Side-chain changes in a nanobody designed against a STAS/SEC14 domain protein

The target is a STAS/SEC14 domain-containing protein from Alphaproteobacteria, and the sequence used may cover just one domain. The site considered here combines parts of helices and strands with the loops that connect them.

Target sequence: MPGLSMSLLASQDGRIAHVRLFGDNGFEASAINAETISDYVASRRFGALIIDWSECSMLQTAPQFDAVAARFAARLSPTTRFIVLHRPDQFGHALFLTRALHRAGFPARAFQSEAECLLWLASQDTSPQQTG

Starting nanobody (VHH): QLQLVESGGGLVQPGGSLRLSCEASGFTVSDYSMGWYRQAPGKQRELVAYIAILGSLWYADSVKGRFTISRDNAKNTVYLQMNSLRPEDTAIYYCAKRDLSDDDWVKILWGKGTPVTVSS

This is the structural model for those sequences.
């Protein structure tokens, strides 16, 4: 079974984790990766996380995304903000994950390009992670 | 009209217990992530307990082991059981509905709050 690898990166200001996935992202791989991603986010105290699917293939079914979101919820504060960065052909999977993250209590958004994501992030004021 | 009405606050001695209730109208509590926040005088409002749609629970470190959030879907009510209360728990406690959607980060409906005073 080819392994799914990931890059664990951060924004220049250190506030946003940027995790890029490579390879075939099926349910088992994504469940294991959720633990690794959660440890990275929690240990560095990131308030936001970009999950970047630009270099991976999506193989999960819709119900499997709730199980993945539950793995995040077991480890991460519900104030953690999720961004799903995906290709246009991954829209359906991005919708399933963002809905699952909402059901698990996380704020979540999806973007189809890194440029749109970064422009949107820059358009947010410089407010720190809020209590709300 | 959507509303959250908190009750159960009051004056209590250190080491005591209180149970806060939050009754919702206009929506079903199990369809949303629900939380309890508190605000002490001169401080920012902080999340102390949280229950997700699928039942995941979260507690701030300052209250972990002492506070328990729960919901009763038949009564459309969320509770905060507060045990082993300390003077630093003195605050106005707010129930909150967190509306999480694709188009927004977070949209919060606040209750009016219920005051809790812990004094020796």
């Amino acid at each position: 079974m080819p392994g799914l690898s990931m890059s664990l990166l951060a924004s220049q200001d250190g506030r946003i984790a940027h995790v890029r996935l490579f390879g075939d992202n099926g349910f088992e791989a994504s469940a294991i990766n959720a633990e690794t991603i959660s440890d990275y986010v929690a240990s560095r105290r990131f308030g936001a996380l970009i999950i970047d699917w630009s270099e991976c293939s999506m193989l999960q079914t819709a119900p499997q995304f709730d199980a993945v979101a539950a793995r995040f919820a077991a480890r991460l504060s519900p104030t953690t903000r999720f961004i799903v960065l995906h290709r246009p052909d991954q829209f359906g999977h991005a919708l399933f994950l963002t809905r699952a993250l909402h059901r698990a209590g996380f704020p979540a958004r999806a973007f189809q390009s890194e440029a749109e994501c970064l422009l949107w992030l820059a358009s947010q004021d410089t407010s720190p992670q809020q209590t709300g | 009209q959507l509303q959250l009405v908190e009750s159960g606050g009051g004056l209590v001695q250190p080491g005591g217990s209180l149970r806060l209730s939050c009754e919702a109208s206009g929506f079903t509590v199990s369809d949303y992530s629900m939380g309890w926040y508190r605000q002490a005088p001169g401080k920012q409002r902080e999340l102390v307990a949280y229950i997700a749609i699928l039942g995941s629970l979260w507690y701030a470190d300052s209250v972990k082991g002492r506070f328990t959030i729960s919901r009763d879907n038949a009564k459309n009510t969320v509770y905060l059981q507060m045990n082993s209360l300390r003077p630093e728990d003195t605050a106005i406690y707010y129930c909150a509905k967190r509306d999480l959607s694709d188009d927004d980060w977070v949209k919060i409906l606040w209750g009016k709050g219920t005051p809790v005073t812990v004094s020796s």

All structures and binding outcomes described here are computed, and none is measured. Residues are numbered sequentially along each chain, without an antibody numbering scheme. Every change is in the binder, and each mutant is compared with the reference, meaning the best design so far.

The first mutant carries L100->H in CDR3. The starting design cannot be placed reliably on the target, so the partners of L100 are unknown. The mutant is predicted to bind more weakly. Its placement is also uncertain, and no contacts explain the cost of the more polar side chain.

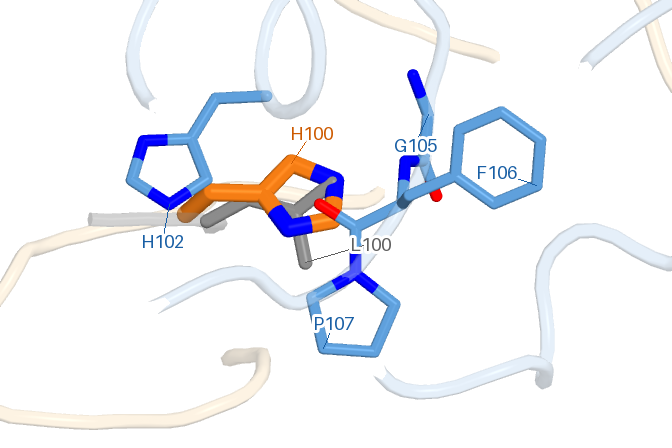
L100->H beside target H102, G105, F106 and P107, with the old side chain in gray, the new one in orange and target residues in blue. Each close-up shows one of several predicted models, with close polar atoms joined by dashes; some don't hold up in repeat predictions, and the text doesn't count them.

W105->F reduces the size of an aromatic CDR3 residue whose partners are likewise undefined. Predicted affinity is lower. With no dependable binding geometry for either version, the cause remains open.

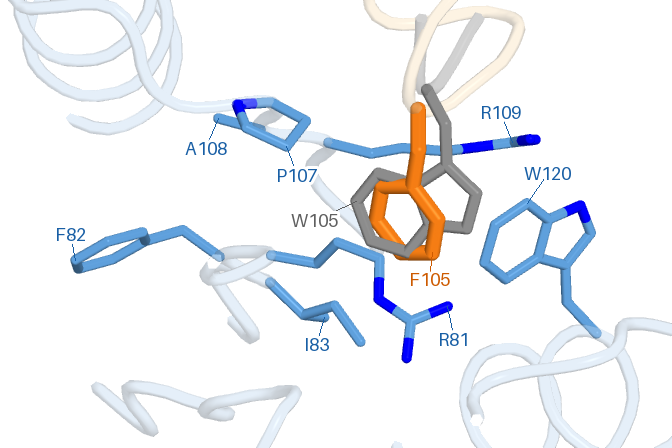
W105->F with target R81 to I83, P107 to R109 and W120.

L100->E puts a negative charge in place of the leucine, which has no assignable contacts. This mutant comes out behind in the prediction and is still not reliably docked. Together with the histidine result, this suggests that polar side chains suit position 100 poorly.

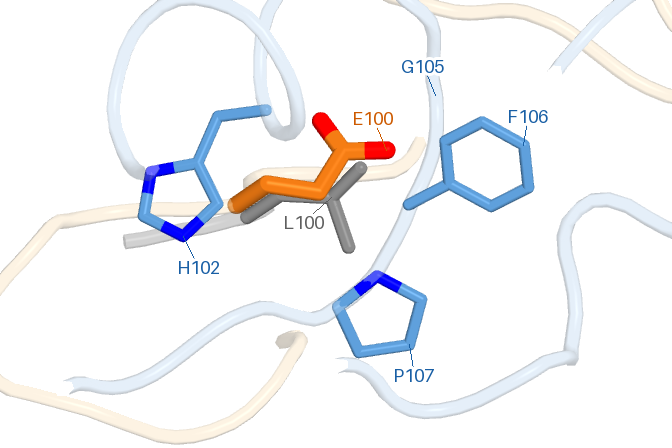
L100->E with target H102, G105, F106 and P107.

R98->S/V106->Y removes a positive charge and adds an aromatic ring in CDR3, at positions with no established partners in the starting design. The predicted effect is negative. The complex stays poorly defined, and the loss cannot be assigned to either change.

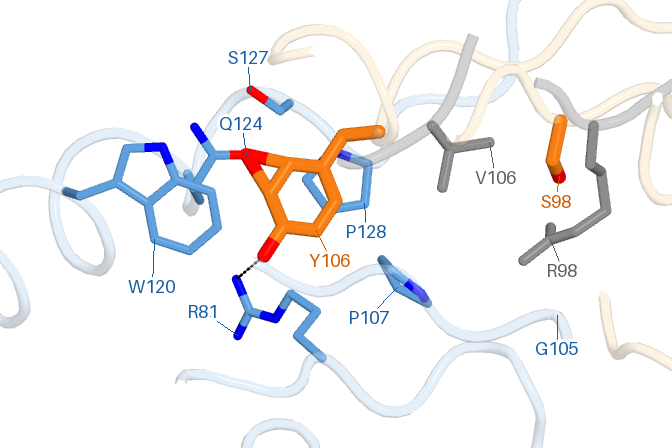
R98->S/V106->Y with target residues including R81, G105, P107 and W120.

L100->F exchanges the same unplaced leucine for a nonpolar ring. Predicted binding is improved, and the mutant becomes the reference. The nanobody now takes a defined position, with F100 lying against target H102, G105, F106 and P107, where a helix runs into a loop. A flat hydrophobic ring probably covers this surface better than branched leucine, without the cost of burying the polar groups of histidine or glutamate.

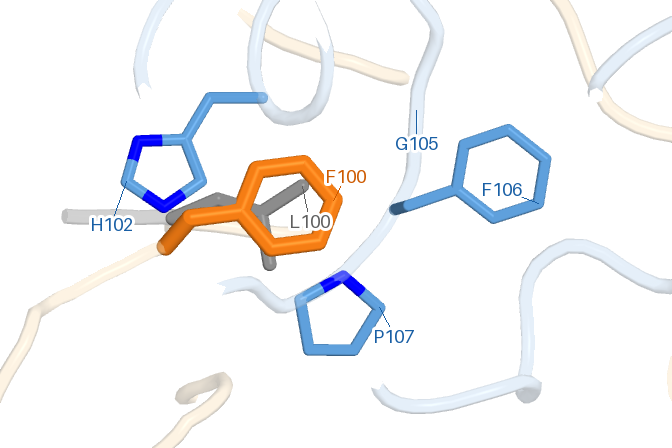
L100->F with target H102, G105, F106 and P107.

I108->R replaces a CDR3 isoleucine that rests against target Q130, near the C terminus. The mutant is predicted to bind more weakly. The arginine hydrogen-bonds to the backbone of target T131 and G132, and binder Y37 and L47 also engage G132. However, binder W58 loses its contact with target S77, and binder R98 its hydrogen bond to the backbone of target P78. Contacts with a presumably mobile chain end seem a poor exchange for those with this loop.

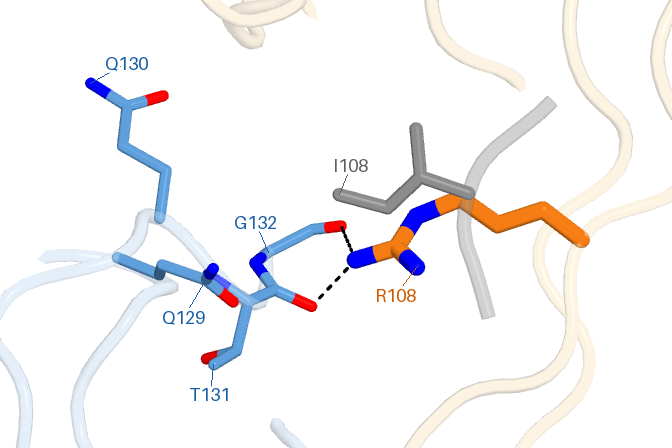
I108->R with target Q129 to G132.

I53->Q/W58->S alters CDR2, where I53 touches target R103 and shares a backbone hydrogen bond with it, while W58 covers target S77 and P78. Predicted binding is reduced. Q53 still touches R103 but lacks the hydrogen bond, and S58 reaches only P78. Either loss could be responsible.

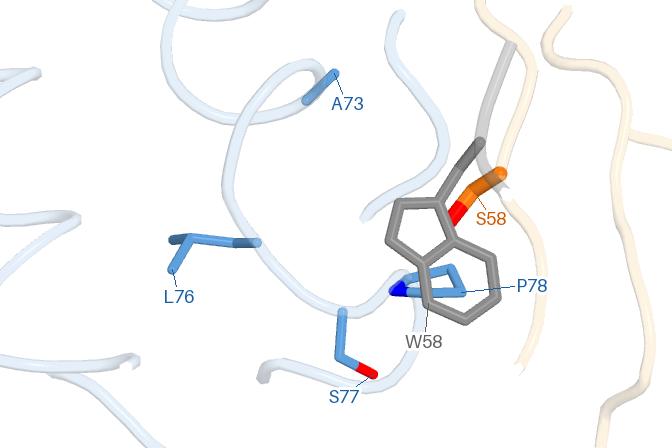
W58->S with target A73, L76, S77 and P78.

S101->W/W105->M changes two very different CDR3 positions. S101 has no persistent partner, whereas W105 spreads across target R81, F82, I83, P107, A108, R109 and W120. Predicted affinity is far lower, and the nanobody no longer settles in a defined position. Added bulk at 101, altered packing at 105 or both may be to blame.

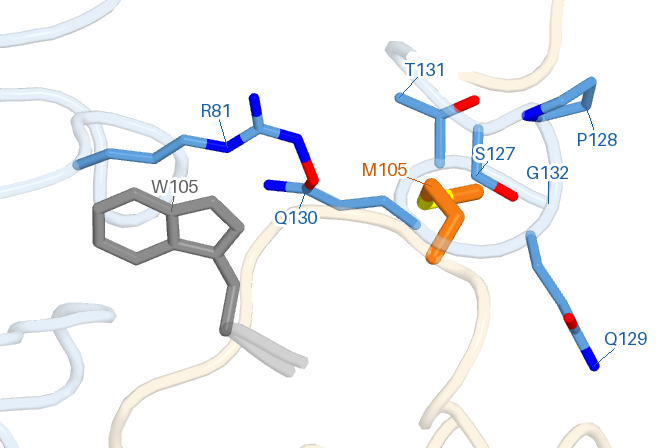
W105->M, with the mutant overlaid on the reference pose, beside target R81 and S127 to G132.

Y50->T shortens a CDR2 tyrosine that contacts target P78 and G105 and hydrogen-bonds to the backbone of target A104. The mutant comes out far ahead in the prediction, and T50 joins F100 in the reference. Threonine keeps only the P78 contact, while the backbone hydrogen bond to target R109 passes from binder D102 to D103. These contacts do not account for so large a gain. One possibility is that tyrosine crowds the interface and a smaller residue lets its neighbors seat better.

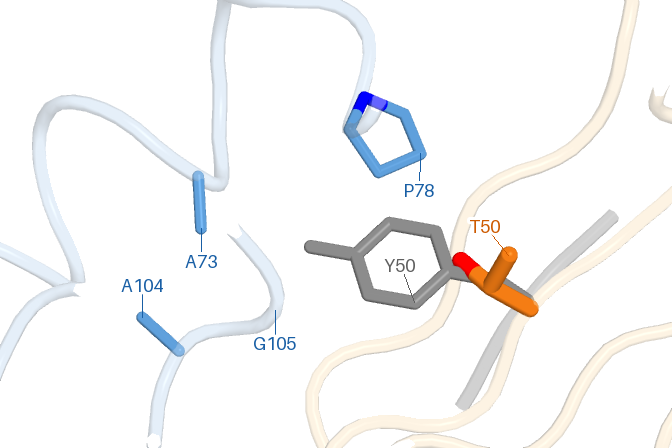
Y50->T with target A73, P78, A104 and G105.

L54->T/V106->E spans CDR2 and CDR3. L54 touches target D66 and R103, with a backbone hydrogen bond to the latter, and V106 touches target G132. The mutant is predicted to bind more tightly, and both changes are carried forward. T54 keeps the interactions with R103 but leaves D66, and E106 only grazes target P107. Polar residues may suit these apparently exposed positions better, although neither change is tested alone.

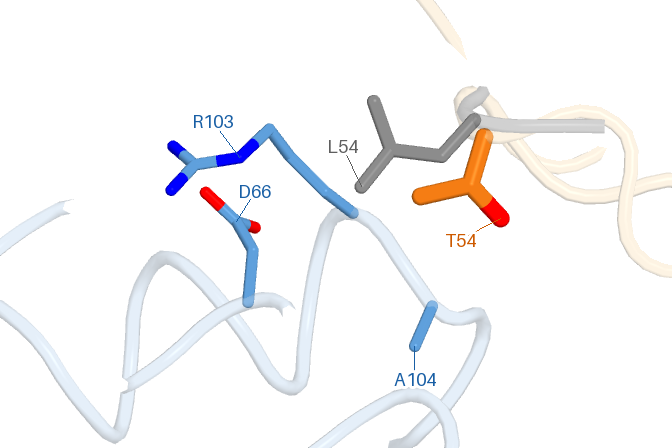
L54->T with target D66, R103 and A104.

D103->W places a large ring on a CDR3 residue whose backbone hydrogen-bonds to target R109. Predicted binding is essentially unchanged, and the reference keeps D103. Tryptophan makes the same bond and adds no contact, as might be expected for an interaction through the main chain.

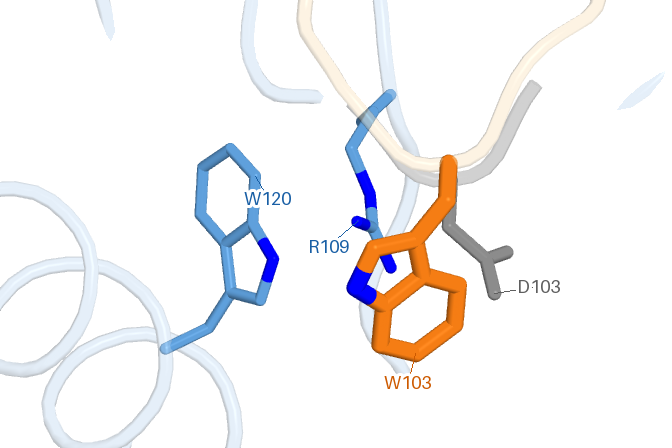
D103->W with target R109 and W120.

I53->T/F100->Y introduces a hydroxyl group at each position. I53 lies against target R103, and F100 contacts target H102, G105, F106 and P107 while its backbone hydrogen-bonds to H102. The predicted effect is negative. T53 preserves the isoleucine's interactions, but Y100 retains only packing against H102, and binder W105 loses target F82 and R109. New contacts from binder S101 to target R109 and from binder E106 to target P107 do not compensate. The pattern points to a poor fit for the tyrosine hydroxyl, though the paired change prevents a firm assignment.

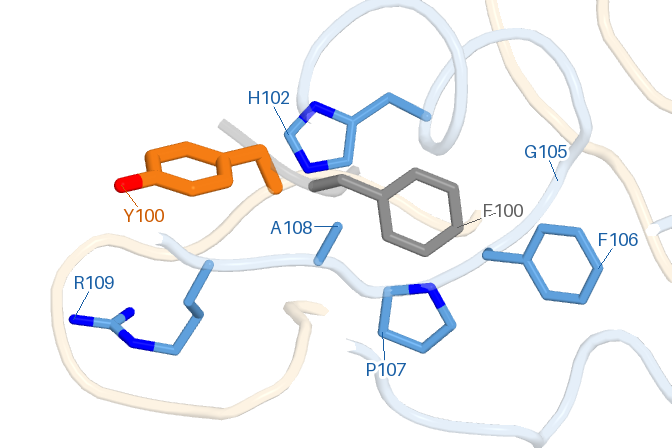
F100->Y with target H102 and G105 to R109.

W105->L substitutes an aliphatic side chain for the tryptophan that covers target R81 to I83, P107 to R109 and W120. The mutant comes out about level in the prediction, and W105 stays. Leucine gives up F82 and I83 but reaches the rest of the patch. The full ring system thus appears dispensable in this reference. The earlier setback with phenylalanine may reflect its shape or the different background.

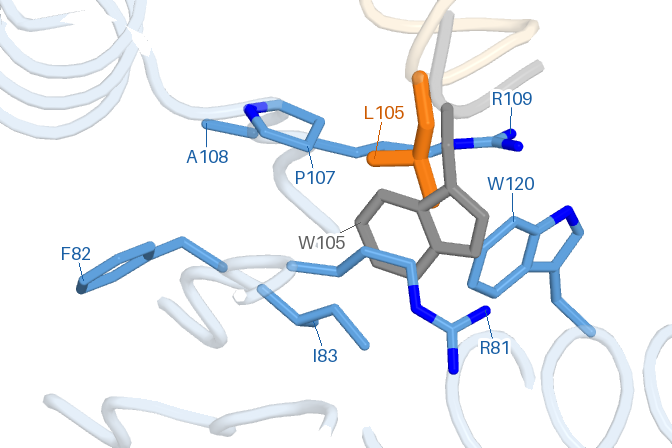
W105->L with target R81 to I83, P107 to R109 and W120.

W58->I makes a similar exchange in CDR2, where the tryptophan lies over target S77 and P78. Predicted binding is sharply reduced. Isoleucine touches target A73 and P78 but not S77, and binder L47 now also meets P78. Aromatic rings stack well against proline, so the broad face of tryptophan probably provides a fit that a smaller side chain cannot. The earlier mutant containing S58 is consistent with this reading.

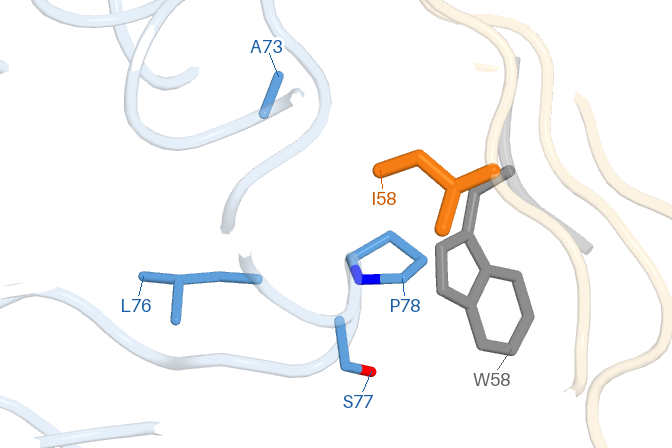
W58->I with target A73, L76, S77 and P78.

D103->S removes the charge from the residue whose main chain bonds to target R109. Predicted affinity is about the same, and the change is not retained. The hydrogen bond persists with serine, as it does with tryptophan, suggesting that the aspartate's charge contributes little despite the nearby arginine.

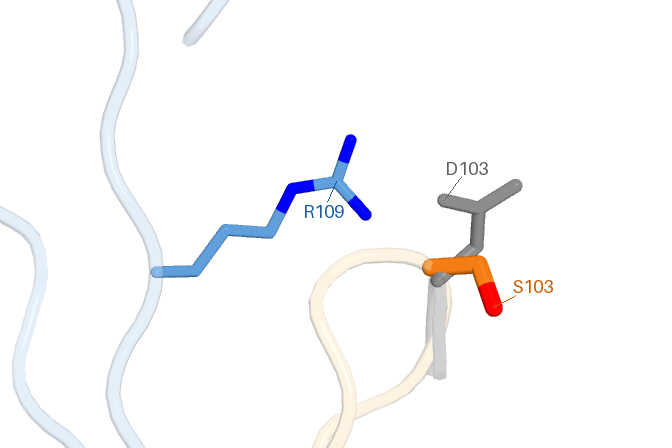
D103->S with target R109.

S56->T/K107->R makes conservative changes at S56 in CDR2, which only brushes target A73, and K107 in CDR3, which has no lasting contact. The predicted effect is neutral, and the reference stands. T56 is just as marginal and R107 finds no steady partner, so both probably lie outside the main interface.

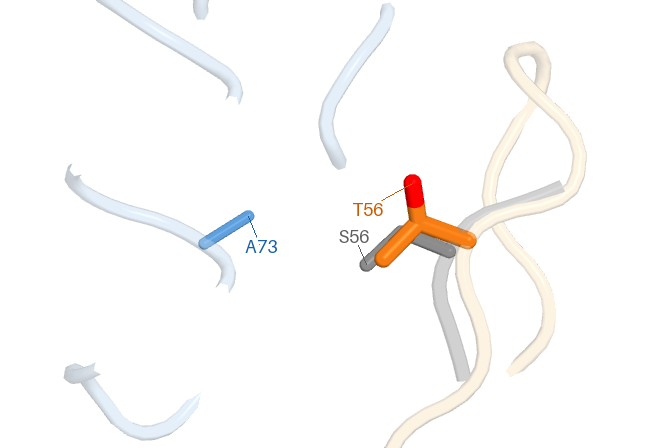
S56->T with target A73.

S56->L puts a longer, hydrophobic side chain at the position that skims target A73. Predicted binding is again about unchanged, and serine is kept. Leucine reaches target A70 and A104, and binder L47 gains a contact with target P78. The added packing may be too peripheral to matter.

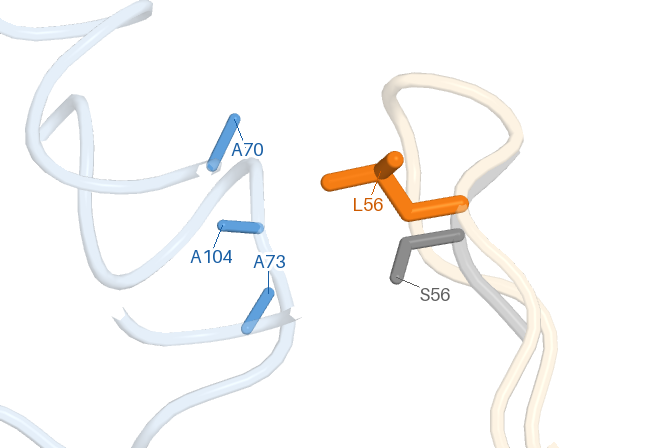
S56->L with target A70, A73 and A104.

I53->A trims the residue that rests on target R103 and bonds to its backbone. The mutant is predicted to bind about as tightly as the reference, which remains in place. Alanine keeps both the contact and the hydrogen bond, so main-chain position seems to matter more here than side-chain size. This tolerance also adds indirect support for tyrosine as the cause of the I53->T/F100->Y result.

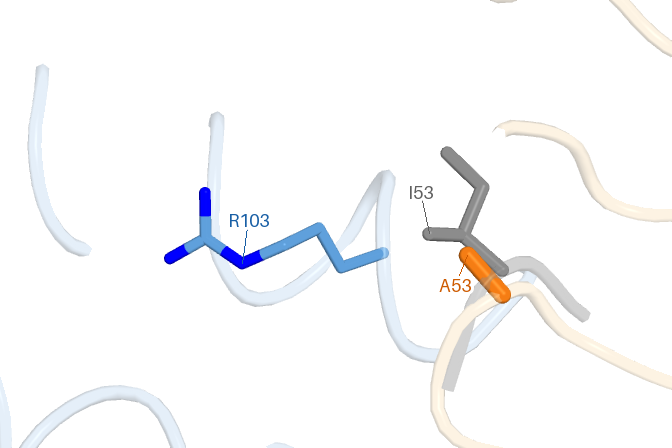
I53->A with target R103.

The best design overall carries Y50->T/L54->T/L100->F/V106->E. It is predicted to bind far more tightly than the starting nanobody, and its modelled interface is well defined.

Best design: QLQLVESGGGLVQPGGSLRLSCEASGFTVSDYSMGWYRQAPGKQRELVATIAITGSLWYADSVKGRFTISRDNAKNTVYLQMNSLRPEDTAIYYCAKRDFSDDDWEKILWGKGTPVTVSS

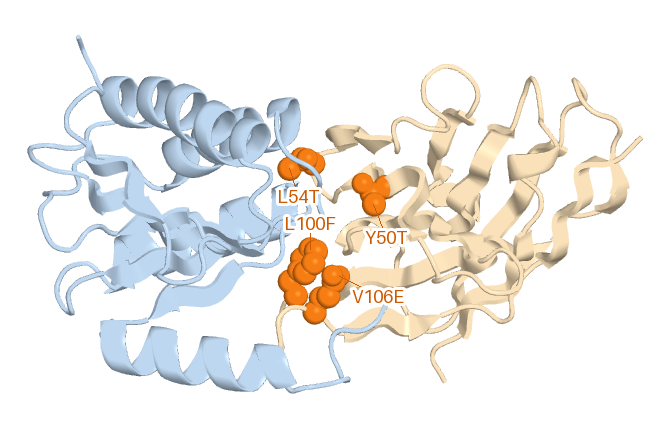
The whole complex, with the target in pale blue, the binder in pale orange and the side chains that differ from the start as orange spheres.

The predictions favor a binder that uses CDR2 and CDR3 to cover the target loops around P78 and G105 to P107. The clearest side-chain preferences are phenylalanine at binder position 100, against target H102 and G105 to P107, and tryptophan at 58, over target S77 and P78. At binder position 50, the small threonine is strongly preferred to tyrosine. Binder position 105 covers the patch around target R81, A108 and W120, where tryptophan and leucine serve about equally. Binder R98 hydrogen-bonds to the backbone of target P78 and G105, although its contribution is not isolated.

Binder positions 53 and 54 hydrogen-bond through their main chain to target R103, and binder position 103 does so to target R109. Alanine is tolerated at 53, as are serine and tryptophan at 103, and T54 with E106 is favored as a pair. The changes tried at binder positions 56 and 107 make little difference. The predictions argue against polar residues at 100, removing the ring at 58, combining W101 with M105, and trading contacts on the target's P78 loop for contacts with its C-terminal tail.